Nanobody mutations against a Rhodobacterales PH domain-containing protein

The target is a PH domain-containing protein from Rhodobacterales, possibly just one domain of it: MTWDGKKIVGLRDQTVGENAALYEFLLLPEEQVVREFKSVRDCLICTDRRVISIDVQGLRGKKKEFVSIAYASVTAFSVETAGTFDLDSELKIWLSGMGLVQFEFLKGADVMPLISLLSKATIGAK

The starting nanobody, numbered sequentially like the target: QVQLVESGGGLVQAGDSLRLSCAASGRTYAIQYMAWFRQAPGKEREFVAAINRFDGTTYYADSVRGRFTISKDNAKNTVNLRMNSLKSEDTAIYYCAASNDTNKNRVREEDFYKYWGQGTQVTVSS

All structures and effects on binding here are computed predictions, not measurements.

Q: What does Q32V+F54V do to the nanobody?

A: Predicted binding is weaker. Originally, binder Q32 in CDR1 rests against target V16 and hydrogen-bonds to the target V33 backbone, while binder F54 in CDR2 covers target Q32, V33 and V34. The variant has no reliable placement, perhaps because valine offers neither a side-chain hydrogen bond nor a broad ring.

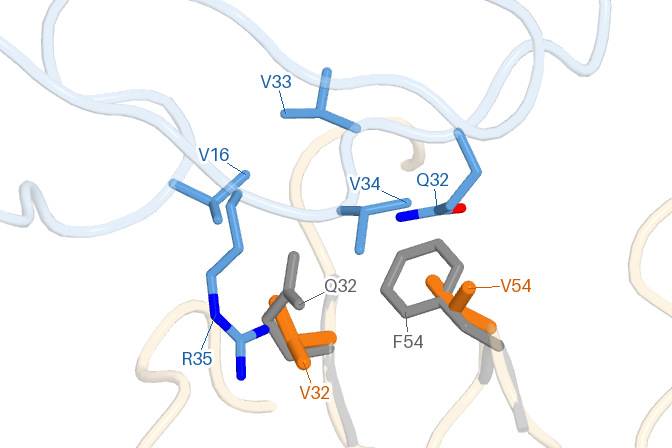
Q32V+F54V near target V16, Q32, V33 and V34, with old side chains gray, new ones orange and target residues blue. Each close-up shows one of several predicted models, with close polar atoms joined by dashes; only those that persist from model to model count as bonds in the text.

Q: How does N103D+N105Y in CDR3 fare?

A: The modelled interaction stays about the same. Neither position consistently touches the target before or after, so the added charge and ring presumably find no partner.

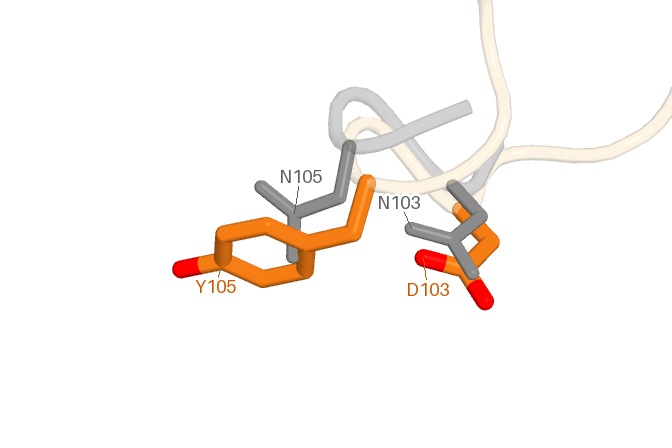
N103D+N105Y, with no target residue close enough to draw.

Q: What happens with R27L+Q32Y in CDR1?

A: The modelled interface deteriorates sharply, leaving the binding position uncertain. Binder R27 forms a salt bridge with target E24, in a helix, which leucine cannot reproduce. Tyrosine may also fit poorly where glutamine reached the target backbone.

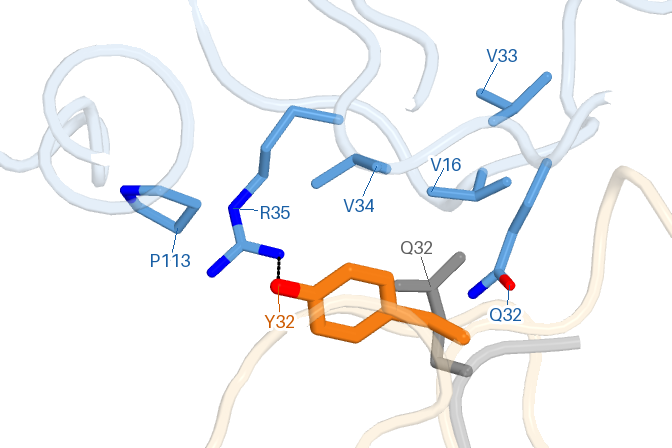
Q32Y near target V16, V33 and V34.

Q: What about R27W+N100W?

A: Predicted binding is much weaker, and no dependable pose emerges. The charge facing target E24 is removed, and a bulky ring replaces CDR3's N100, which only grazed target T15 and V16. Either could be responsible.

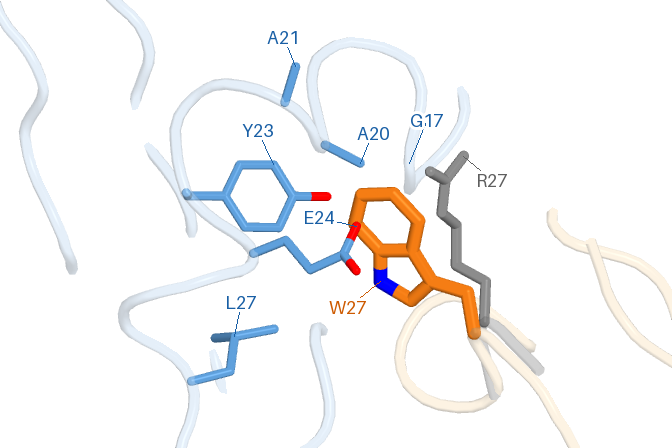
R27W near target A20 and E24, with the variant overlaid on the earlier design's pose.

Q: What follows from N52R+R106Y?

A: Predicted binding is essentially unchanged. These CDR2 and CDR3 positions lack stable target contacts in either version. Binder F54 trades its contact with target Q32 for one with P113, to no evident net effect.

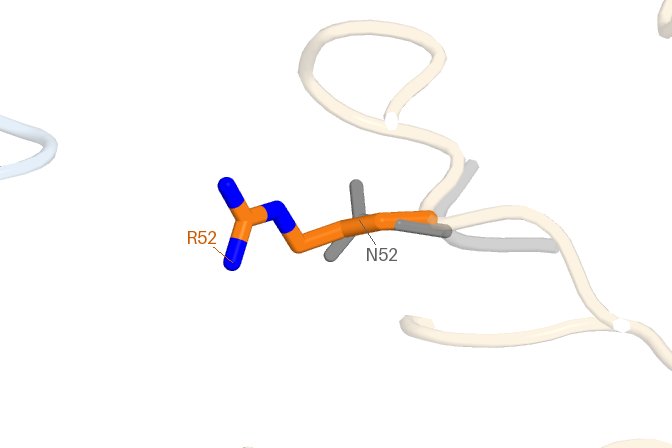
N52R, with no target residue close enough to draw.

Q: How does R53N+N100K turn out?

A: The modelled interaction gets weaker. In CDR2, R53's hydrogen bond to target Q32 gives way to a glancing touch from asparagine, and binder F54 loses that same target residue. Lysine at 100 merely brushes target T15 and V16, as before, so nothing obvious compensates.

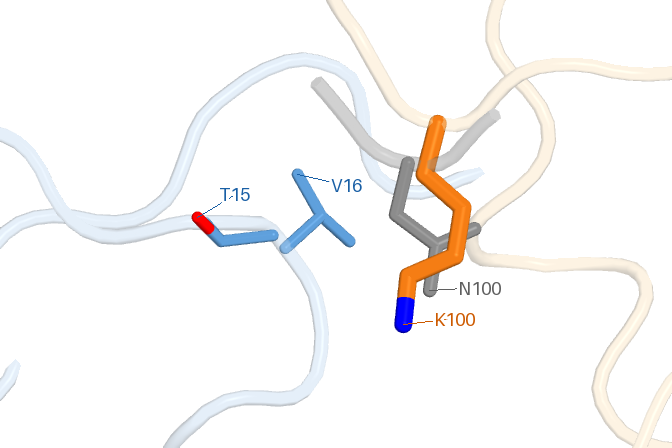
N100K beside target T15 and V16.

Q: What is the effect of Y29D+N100L?

A: The modelled interface deteriorates greatly, with no trustworthy pose. Y29 in CDR1 lies against target Y23, E24, L27 and V33, hydrogen-bonds to E24, and pairs backbone to backbone with V33. Aspartate would put a negative charge near target E24 and E31, a plausible source of repulsion, though N100L may contribute.

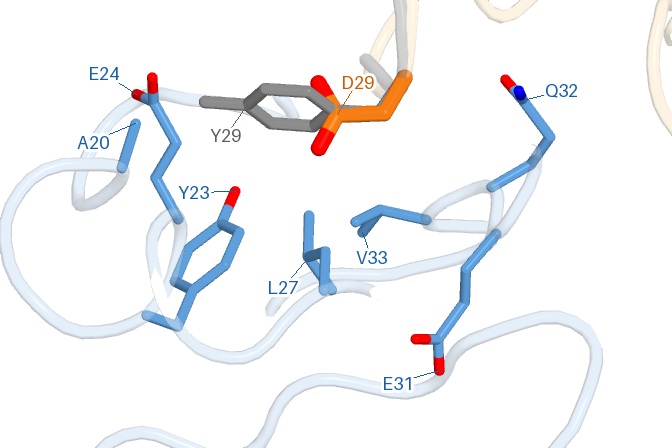
Y29D near target Y23, E24, L27 and V33, overlaid on the earlier design's pose.

Q: Where does R27N+R53H lead?

A: Predicted binding is weaker, and the placement is doubtful. The arginines that bonded to target E24 and Q32 both become shorter residues. Neutral asparagine cannot form the salt bridge, which may explain part of the decline.

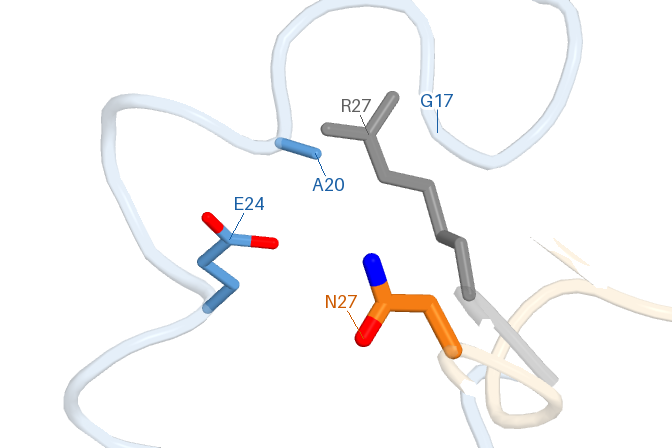
R27N near target G17, A20 and E24.

Q: And R27I+A30N?

A: The modelled interaction gets far weaker, without a credible pose. Isoleucine has no charge to offer target E24, and polar asparagine may be ill suited to replace CDR1's A30 against the hydrophobic target V16.

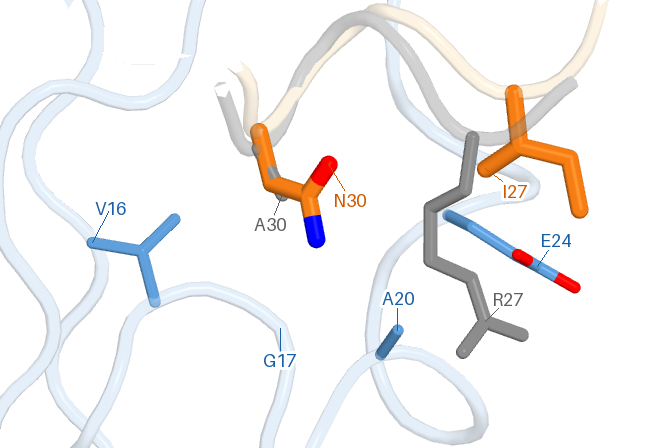
R27I+A30N near target V16, G17, A20 and E24.

Q: What comes of Q32F+F54I?

A: Predicted binding weakens greatly, and the nanobody cannot be placed with confidence. As in the first round, binder position 32 loses the amide that bonds to target V33, and position 54 loses its ring. Hydrophobicity alone seems insufficient for this pair.

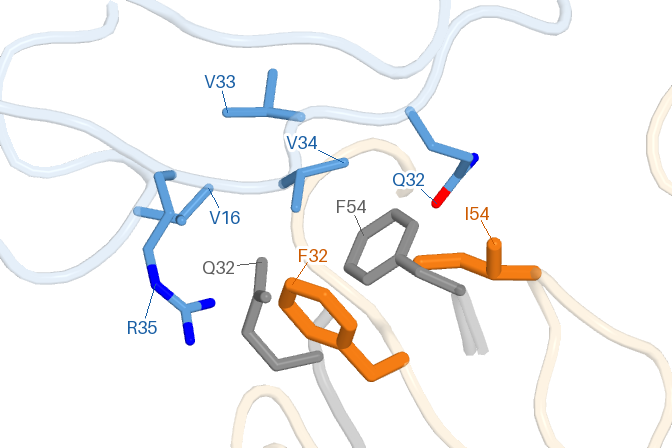
Q32F+F54I near target V16, Q32, V33 and V34.

Q: How does the design respond to A30F+F54Y?

A: The modelled interface deteriorates. Binder F30 reaches target G17 as well as V16, and Y54 keeps the old ring's contacts while adding a hydrogen bond to the target V33 backbone. However, binder Y29 loses its packing against target Y23 and V33. The large ring at 30 may crowd its neighbor, outweighing the gains.

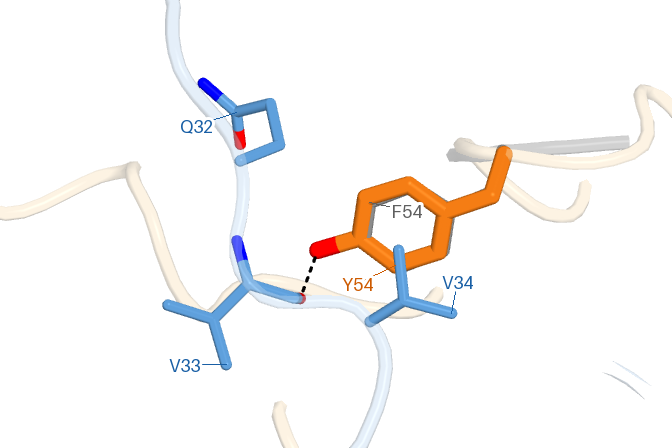
F54Y beside target Q32, V33 and V34.

Q: What does R53M+D55P in CDR2 do?

A: Predicted binding is stronger, and this replaces the start as the best design so far. Methionine gives up the hydrogen bond to target Q32, binder F54 also leaves that residue, and P55 makes no lasting contact. The gains appear in CDR1, where Y29 reaches target A20 and the backbones of Y29 and I31 hydrogen-bond to target Q32.

Removing arginine may free target Q32 for these partners, but R53N and R53H appeared in weaker variants, so removal is no guarantee. Methionine itself or proline's stiffening of the loop could matter.

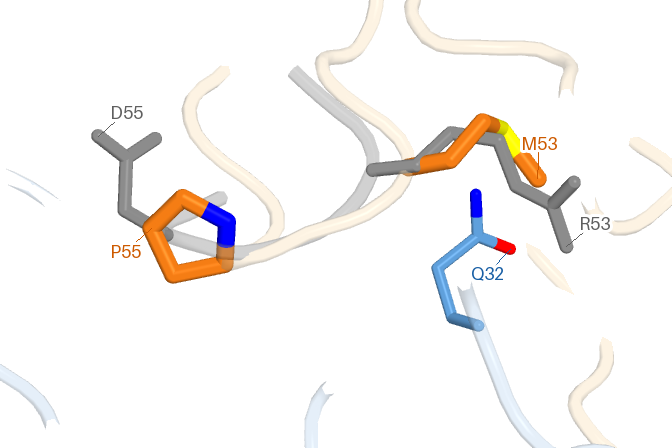
R53M+D55P near target Q32.

Q: With R53M+D55P carried forward, what does Y29Q+A30V do?

A: The modelled interaction gets stronger, making this the best design so far. Binder Q29 gives up tyrosine's contacts with target A20, Y23 and E24, but keeps L27 and the bonds from its own backbone to target Q32 and V33. It adds hydrogen bonds to the backbone of target L28 and E31, a loop that a neutral amide plausibly suits better than aspartate would.

Binder V30 extends from target V16 to G17, Y23 and V33. The pair looks complementary, with a compact hydrophobic side chain taking over some of the surface that tyrosine vacates.

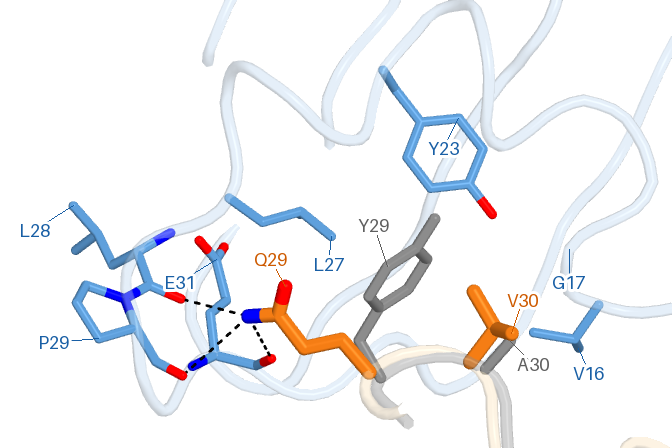
Y29Q+A30V among target V16, G17, Y23, L27, L28 and E31.

Q: What happens when T28F+T102D is added?

A: Predicted binding is far weaker, with no convincing pose. T28 in CDR1 only skimmed target Q32, and T102 in CDR3 lay against target R35. Aspartate might seem a natural partner for that arginine, but the geometry may be unsuitable, or the new phenylalanine may disturb CDR1.

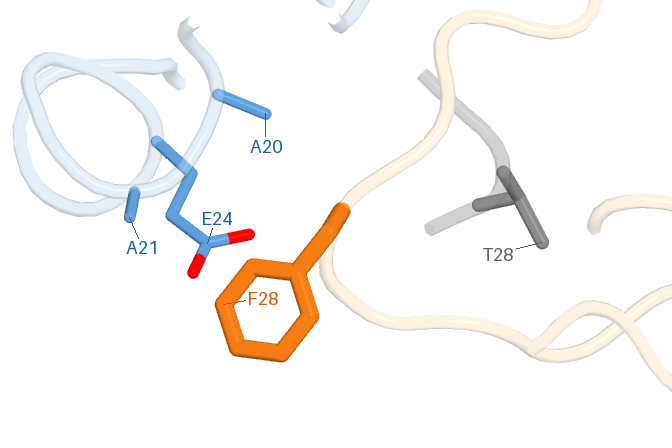
T28F near target A20, A21 and E24, overlaid on the earlier design's pose.

Q: How does R27Y+Q32N compare with the best design so far?

A: The modelled interface deteriorates severely, and the pose becomes unreliable. Binder R27, by now also resting on target A20, loses the charge that pairs with E24. Asparagine at 32 keeps an amide but may be too short to reach the target V33 backbone.

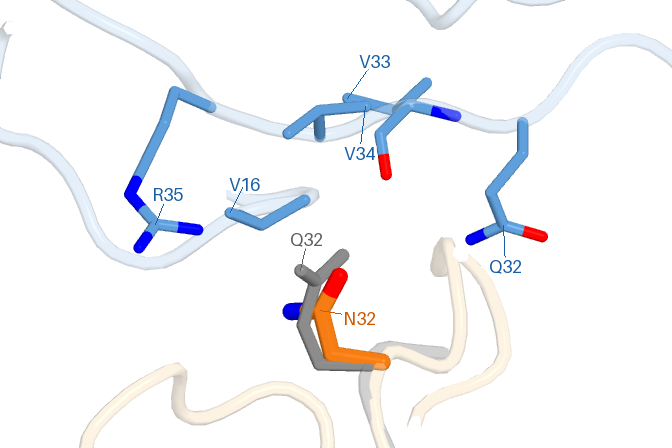
Q32N near target V16 and V33, overlaid on the earlier design's pose.

Q: What does I31T+N52E bring?

A: The modelled interface improves, and both mutations are kept. Position 31 in CDR1 retains its backbone hydrogen bond to target Q32, and position 52 still has no regular target partner. Binder framework residue N74 newly touches target E30, but the contacts do not clearly explain the gain.

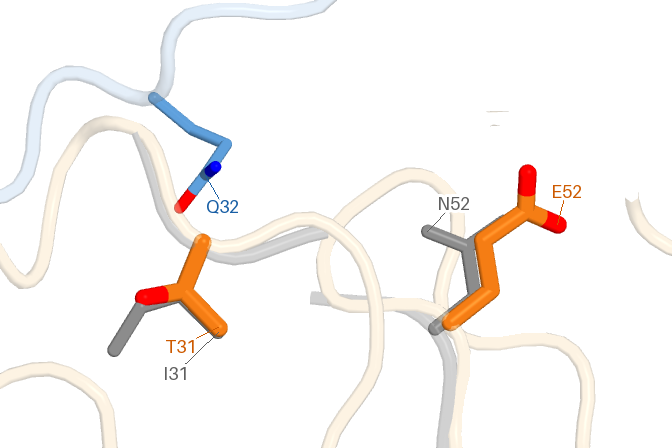
I31T+N52E near target Q32.

The best design overall combines Y29Q+A30V+I31T+N52E+R53M+D55P, with a confidently modelled interface and much stronger predicted binding than the start: QVQLVESGGGLVQAGDSLRLSCAASGRTQVTQYMAWFRQAPGKEREFVAAIEMFPGTTYYADSVRGRFTISKDNAKNTVNLRMNSLKSEDTAIYYCAASNDTNKNRVREEDFYKYWGQGTQVTVSS

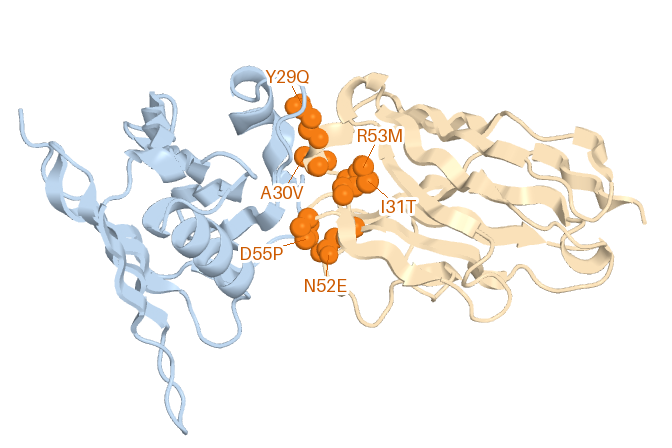
The final complex, with the target pale blue, the binder pale orange and the mutated side chains as orange spheres.

Q: What does this target want from a binder?

A: The predictions favor an interface carried mainly by CDR1, though mutations always came in pairs, so individual roles are inferred. Binder position 27 calls for arginine to pair with target E24. Position 29 suits glutamine, bonding to the backbone of target L28 and E31, together with valine at 30 against target V16, G17, Y23 and V33. The binder backbone at 29 and 31 bonds to target Q32, and at 29 also to V33. Position 32 favors glutamine, whose amide reaches the target V33 backbone.

Beyond CDR1, the predictions favor phenylalanine at 54, which ends up against target V34, D48 and L117, supported by M53 and P55. Binder T102 rests on target R35, and N74 on target E30.

They argue against replacing binder R27 or Q32, and against aliphatic residues in place of F54. Aspartate at 29 or 102, phenylalanine at 28 or 30, asparagine at 30 and larger residues at 100 also appear only in variants with weaker predicted binding.